# Interface mutations in a nanobody designed against an antibiotic biosynthesis monooxygenase

The starting design was a 120-residue nanobody (VHH) modelled against a largely helical surface of an antibiotic biosynthesis monooxygenase from Alphaproteobacteria.

Target sequence: MPDEVILRRWTGKVATERAAEYAKYMAETGIEEVETTDGNLGHQITLRDLGDGTTEITALSWWVSMDAVKAFAGDEPGRARYYTVDDIYLVDRPDFVEHHVVFAGFTQPER

Starting design: EVQLVESGGGVVQPGRSLRLSCAASGFTFSEYGMHWVRQAPGKGLEWIGWILLDGQHGYNPSLKSLVTISRDDSTNTLYLQMNSLRAEDTAIYYCARLDPGITPELRDYWGKGTLVTVSS

The two are predicted to dock like this:
């Protein structure tokens, strides 16, 4: 069977006043390594203002296989890892990172 | 090979200022955010702040008034300016290149640290 595309998804919550700052940190740190990592098909960081002074920030990335995810994220790819700096910003953080098989509707960039 | 080498530590008197440097090599420095972190004797790591591309920065709120982080992309050097030093600022100071929250820790790069001792 051909390998199935994997969506890697993480969602955290930050104070809205600091959301842009944290999103820049996430997007601008190590971007070259993510975009050039074998098997990465793309990534997005999205923000959703919840209206209560907090904002959801979601990191999305697409991979050619679960093996490609493990090469990037290690042998426990479903375990979220945090630095001390993340605790300065995050008011809610998950213990886990989700991995979803992309069933339909994915369009890959030509490369 | 990614290398980070801190310098500028030493013994200083309370109330004085000190500037630490971190020489970076083995990666395209201008494309990465950089961090300063410290560890006081017998304590855990305390994040000081980060500086991103084009000089944008964020600081630990508890240290914001005491520190300034800057970078010089032409010399691949990260700086930490500390003012009005106190005995509680005695620590090993590390520069680091840290990946964002969902990135494996094996992408963490740390220097060996430089010791700052604030003493009369």
């Amino acid at each position: 069977m051909p390998d199935e595309v994997i969506l890697r998804r993480w969602t955290g919550k930050v104070a809205t006043e600091r959301a842009a700052e944290y999103a820049k940190y996430m997007a601008e740190t190590g971007i070259e390594e993510v975009e050039t990592t074998d098997g990465n098909l793309g990534h997005q960081i999205t923000l959703r203002d919840l209206g209560d002074g907090t904002t959801e920030i979601t990191a999305l990335s697409w991979w050619v296989s679960m093996d490609a995810v493990k090469a990037f994220a290690g042998d426990e790819p479903g375990r979220a890892r945090y630095y001390t700096v993340d605790d300065i910003y995050l008011v809610d953080r998950p213990d886990f990172v989700e991995h979803h098989v992309v069933f339909a509707g994915f369009t890959q960039p030509e490369r | 090979e990614v290398q980070l080498v801190e310098s500028g530590g030493g013994v200083v008197q309370p109330g004085r200022s000190l500037r630490l440097s971190c020489a970076a090599s083995g990666f395209t420095f201008s494309e990465y955010g950089m961090h300063w972190v410290r560890q006081a004797p017998g304590k855990g790591l305390e994040w000081i702040g980060w500086i991103l591309l084009d000089g944008q920065h964020g600081y630990n709120p508890s240290l914001k008034s005491l520190v300034t982080i800057s970078r010089d992309d032409s010399t691949n050097t990260l700086y930490l300016q500390m003012n009005s030093l106190r005995a509680e600022d005695t620590a090993i100071y590390y520069c680091a290149r840290l990946d964002p929250g969902i990135t494996p820790e094996l992408r963490d790069y740390w220097g060996k640290g430089t010791l700052v001792t604030v003493s009369s």

All structures and mutation effects were inferred from a computational model, and none was measured. Numbering runs sequentially along each chain rather than by an antibody scheme.

Binder H35, W50 and L52 surrounded target Y25, while framework W47 lay against target T84, V85 and I88. In CDR3, L98 and D108 met target Y83, I102 reached target W10, and R97 and R107 formed salt bridges with target E33. Binder E31 and D99 sat near like charges, target E32 and E33 respectively.

## 1. Y32→L

With Y32→L, predicted binding held steady versus the starting design, which remained the running best. The CDR1 tyrosine had rested on target G30, whereas leucine found no consistent partner. A backbone hydrogen bond appeared between binder G101 and target R81 and may have offset the loss.

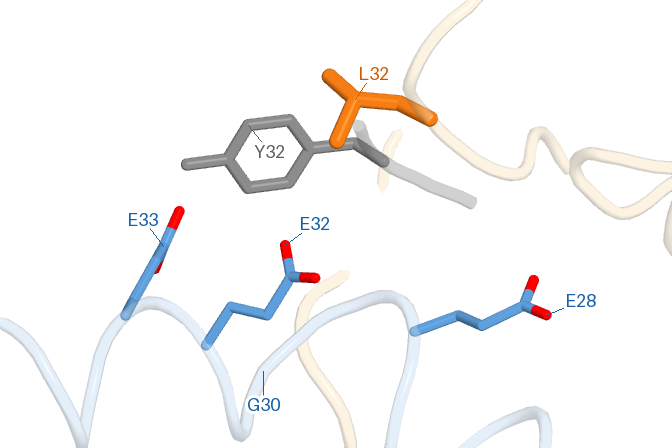
Y32→L near target E28, G30, E32 and E33, with the old side chain in gray, the new one in orange and target residues in blue. Here and below, any dashes link polar atoms that lie close in one sampled model; the text follows the consensus of the predictions, so the two can differ.

## 2. R97→H and D108→Y

Swapping in R97→H and D108→Y gave a weaker predicted binder. In CDR3, R97 had paired with target E33, and D108 had hydrogen-bonded to target Y83. The mutant could not be placed reliably. A shorter, mostly neutral histidine would replace the salt bridge poorly and a tyrosine might crowd Y83, but the two effects were not separated.

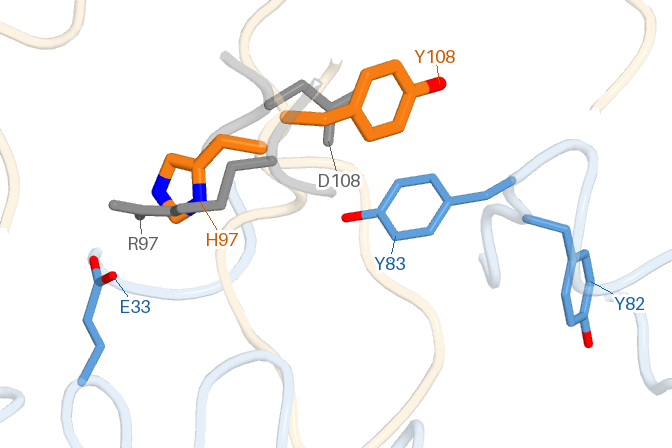
R97→H and D108→Y with target E33, Y82 and Y83.

## 3. G58→R and P104→M

For modelled binding, G58→R with P104→M was detrimental. G58 in CDR2 had only grazed target E21 and Y89, and P104 in CDR3 had lain against target A73. No dependable complex emerged; either larger side chain may have been hard to accommodate.

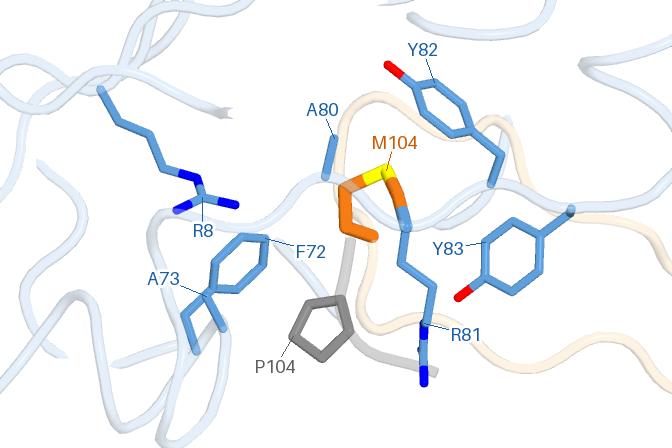
P104→M among target R8, F72, A73 and A80 to Y83.

## 4. L98→N and D99→E

After L98→N and D99→E in CDR3, the binder showed a loss in predicted affinity. Its position became uncertain, leaving only the earlier contacts as a guide. Asparagine put a polar group where leucine had packed against target Y83, while glutamate kept the negative charge that had faced target E33.

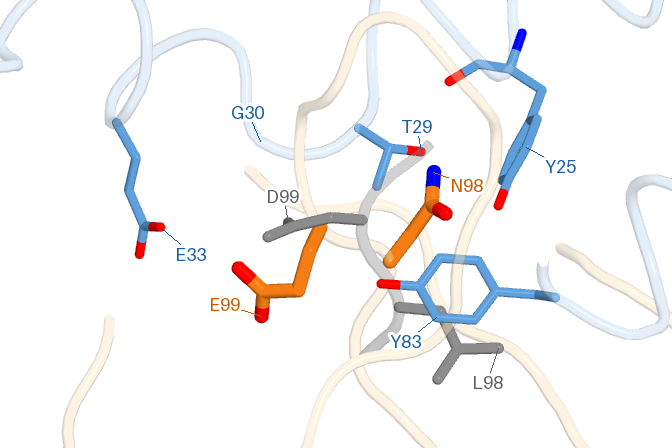
L98→N and D99→E laid onto the earlier design's pose, with target Y25, T29, G30, E33 and Y83.

## 5. W50→R and R107→K

With W50→R and R107→K, computed affinity diminished versus the running best. W50 in CDR2 had covered target E21, Y25 and Y89 and hydrogen-bonded to Y89. R107 in CDR3 had engaged target E33, T37 and F72. The new binding mode was unresolved, but arginine lacks the broad indole ring, and lysine keeps arginine's charge without its hydrogen-bonding geometry.

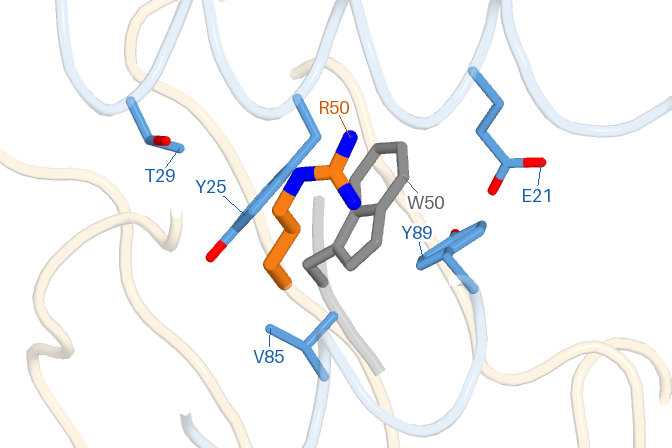
W50→R with target E21, Y25, T29, V85 and Y89.

## 6. G101→Y

In mutant G101→Y, predicted binding was enhanced, and it became the running best. The CDR3 glycine had only skimmed target R81, Y82 and D86. Tyrosine packed against target G30, V34 and F72, plausibly burying more nonpolar surface. Binder T103 also gained target F72 and A73, and binder W47 gained target Y89, while binder Y32 left target G30.

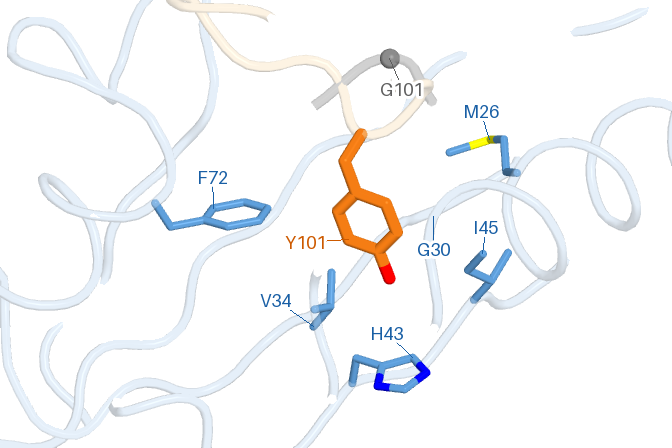
G101→Y with target M26, G30, V34 and F72, the old binder laid onto the new pose.

## 7. H35→V

With H35→V, predicted binding deteriorated sharply. This CDR1 histidine had packed against target Y25, and without it the model found no convincing arrangement. A short, branched valine probably could not reproduce the contact between the two rings.

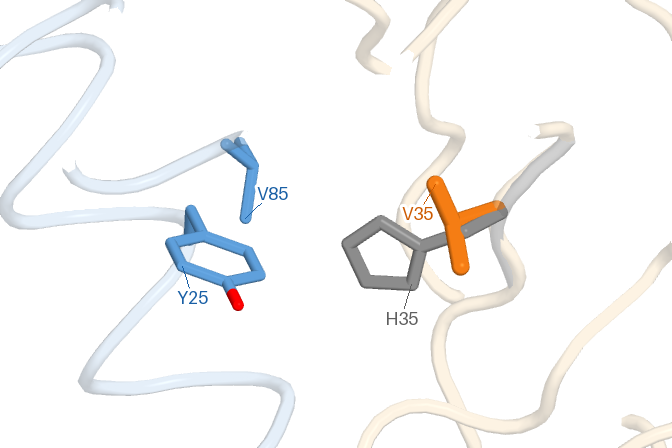
H35→V laid onto the earlier design's pose, with target Y25 and V85.

## 8. R97→A and D99→S

Swapping in R97→A and D99→S left a weaker binder in the prediction. In CDR3, R97 had formed a salt bridge with target E33, and D99 a backbone hydrogen bond with target Y83. The mutant's contacts could not be established. Losing the salt bridge would also fit mutant 2, although R97 was never changed alone.

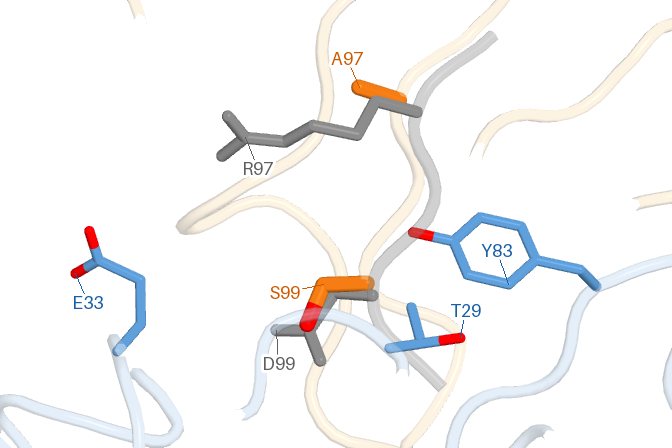
R97→A and D99→S with target T29, E33 and Y83.

## 9. D99→Y

For predicted binding, D99→Y was neutral, and it was not carried forward. Tyrosine kept the backbone hydrogen bond to target Y83, packed against target G30, E33, V34 and F72, and hydrogen-bonded to the backbone of G30 and V34. Binder E105 gained a salt bridge with target R81, but binder Y101 lost target F72. The two CDR3 tyrosines may have competed for one patch.

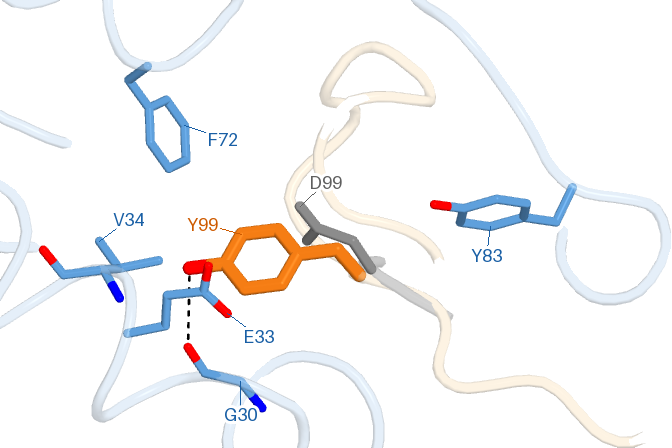
D99→Y with target G30, E33, V34, F72 and Y83.

## 10. P100→L

After P100→L, the binder showed a large loss in computed affinity. The CDR3 proline had nestled against target Y25, M26, T29 and G30; the leucine mutant had no well-defined placement. Since both residues are nonpolar, proline's compact shape or its restraint of the backbone probably mattered more than hydrophobicity.

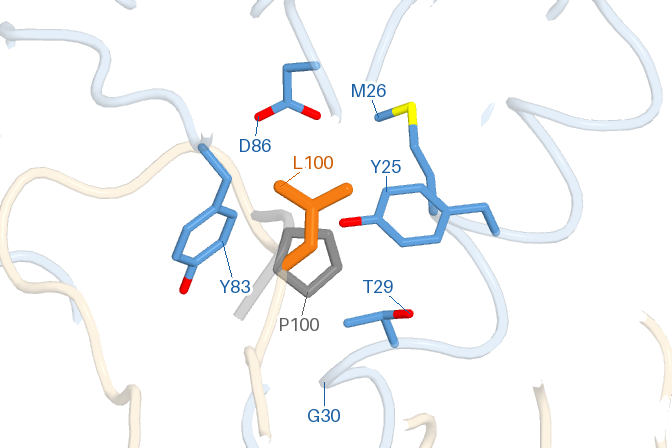
P100→L with target Y25, M26, T29, G30, Y83 and D86.

## 11. W50→Y and L52→F

With W50→Y and L52→F in CDR2, predicted affinity was greatly diminished. W50 had contacted target E21, Y25 and Y89, and L52 had fitted against target K24, Y25 and E28. The resulting complex was too uncertain to interpret. Both replacements were aromatic, suggesting that this surface required a particular shape, though either mutation could have been responsible.

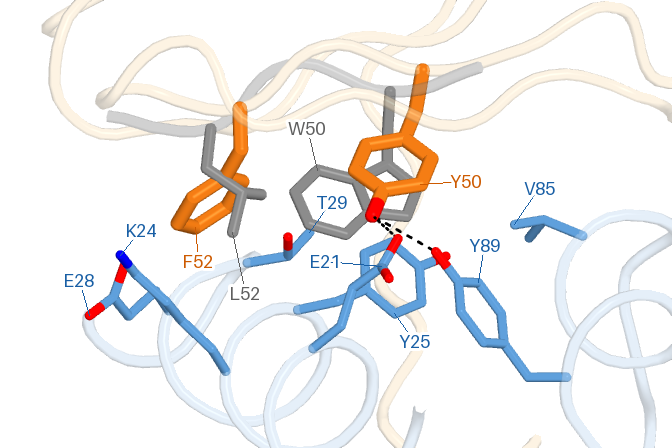
W50→Y and L52→F with target E21, K24, Y25, E28 and Y89.

## 12. E31→R

Mutant E31→R had enhanced binding in the model and became the running best, with Y101 retained. The CDR1 glutamate had sat close to the likewise negative target E32. Arginine made only glancing contact with E32, so the benefit probably came from replacing repulsion with a complementary charge.

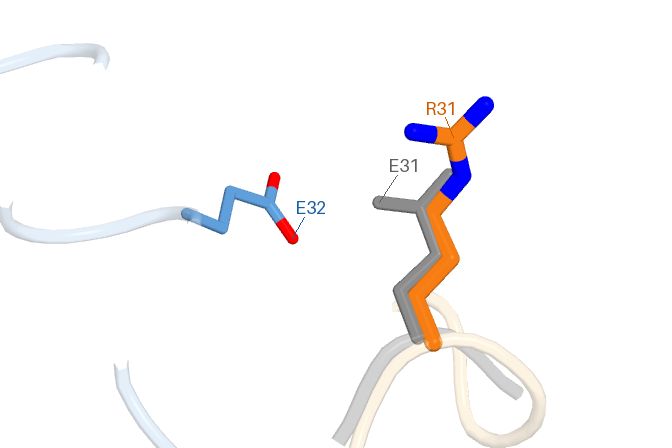
E31→R beside target E32.

## 13. Y101→P and P104→G

With Y101→P and P104→G in CDR3, predicted binding deteriorated. Y101 had contacted target V34, A59 and F72, whereas proline met target W10 and Y82. G104 only brushed target A73, where P104 had packed. Binder W47 and I102 gained contacts with target T84 and A59 respectively, but binder D99 lost its backbone hydrogen bond to target Y83, suggesting a less favorable loop shape.

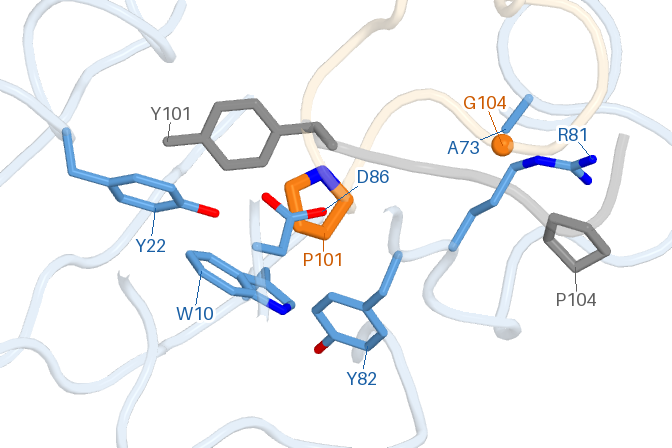
Y101→P and P104→G with target W10, A73, R81 and Y82, the old binder laid onto the new pose.

## 14. Y32→T

Swapping in Y32→T produced a weaker predicted binder. The CDR1 tyrosine had made marginal contact with target E32 and E33, and threonine was similarly loose against target E28 and G30. These contacts did not explain the loss.

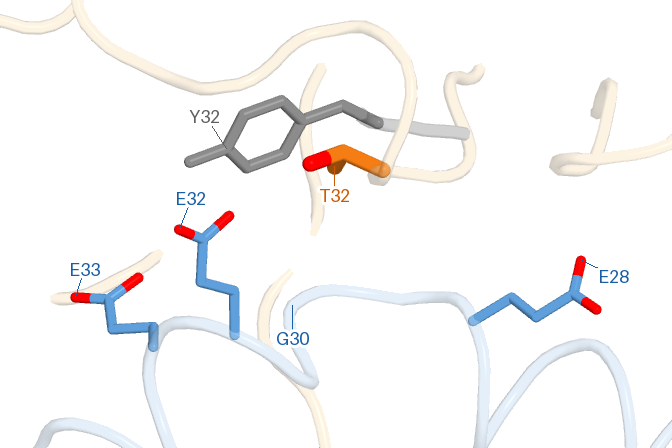
Y32→T with target E28, G30, E32 and E33.

## 15. G33→V and P104→G

For computed binding, G33→V with P104→G was beneficial, and both entered the running best. In CDR1, G33 had scarcely reached target T29, while valine packed against target Y25 and E28, plausibly filling a gap. G104 gave up close packing on target A73 and may have loosened CDR3.

Binder Y32, Y101 and L106 gained target E32, M26 and R81 respectively, while binder P100 left target Y25 and Y101 left target V34. P104→G had also appeared in the unfavorable mutant 13, and neither mutation could be credited alone.

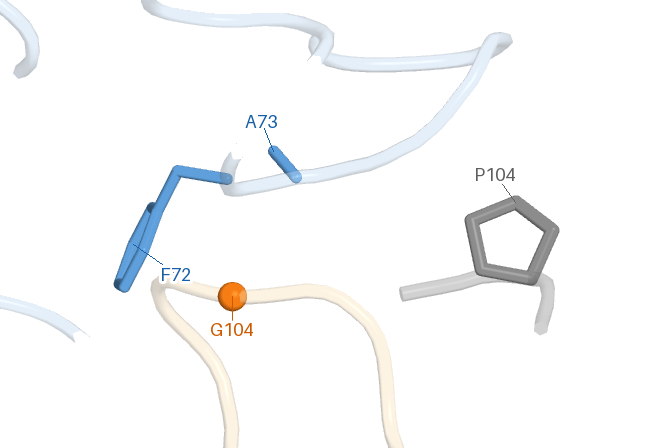
P104→G with target F72 and A73, the old binder laid onto the new pose.

## 16. Q56→T and Y101→G

After Q56→T and Y101→G, the binder showed a gain in predicted affinity, and both were kept. In CDR2, threonine packed against target K24 as glutamine had. Y101 had by then shifted onto target Y25, M26, Y83 and D86, and glycine gave up that packing. However, binder L52 gained target E28, and binder L98 formed a backbone hydrogen bond with target T29. With V33 and G104 present, a smaller residue may have let CDR3 settle better, although the contribution of Q56→T was not separated.

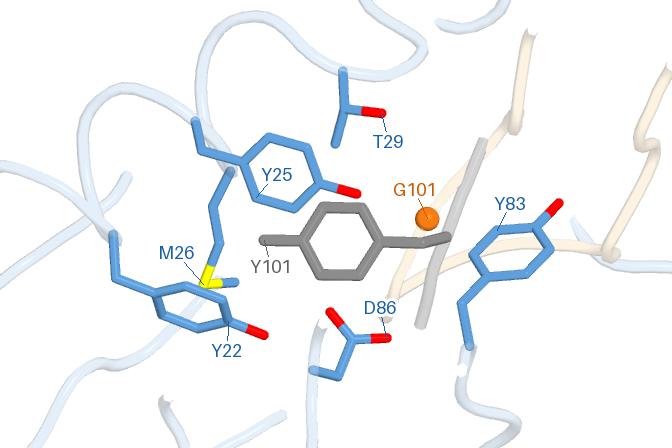
Y101→G with target Y22, Y25, M26, T29, Y83 and D86.

## The best design and the target's preferences

Mutant 16 was the best overall, with a confidently modelled interface and far better predicted binding than the start. It carried E31→R, G33→V, Q56→T and P104→G, position 101 having returned to glycine.

Final design: EVQLVESGGGVVQPGRSLRLSCAASGFTFSRYVMHWVRQAPGKGLEWIGWILLDGTHGYNPSLKSLVTISRDDSTNTLYLQMNSLRAEDTAIYYCARLDPGITGELRDYWGKGTLVTVSS

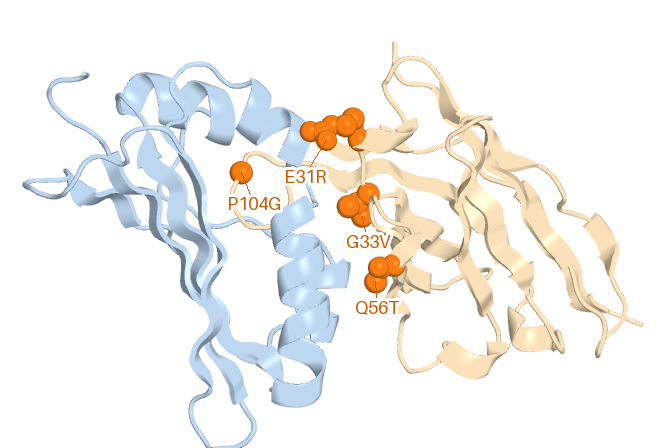
The final complex, with the target in pale blue, the binder in pale orange and side chains that differ from the start as orange spheres.

The predictions favored a closely fitted group of rings and aliphatic side chains around target Y25: binder V33, H35, W50 and L52, with W47 extending the packing over target V85, I88 and Y89. They also favored complementary charges. In the final model, binder R31 formed salt bridges with target E32 and E35, and binder D54 with target K24.

In CDR3, the favored arrangement placed L98, L106 and D108 against target Y83, proline at 100 against target F72, and hydrophobic I102 among target W10, M26, Y82 and L90. Backbone hydrogen bonds tied the loop to target R8, T29 and Y83. Preferences at binder positions 101 and 104 appeared to depend on context, with glycine at both in the best design.

The predictions argued against an acid at binder position 31, threonine at 32 and, most strongly, H35→V, P100→L and the combination of W50→Y with L52→F. Paired mutations that removed binder R97 also fared worse, and added contacts alone, as with D99→Y, did not ensure better predicted binding.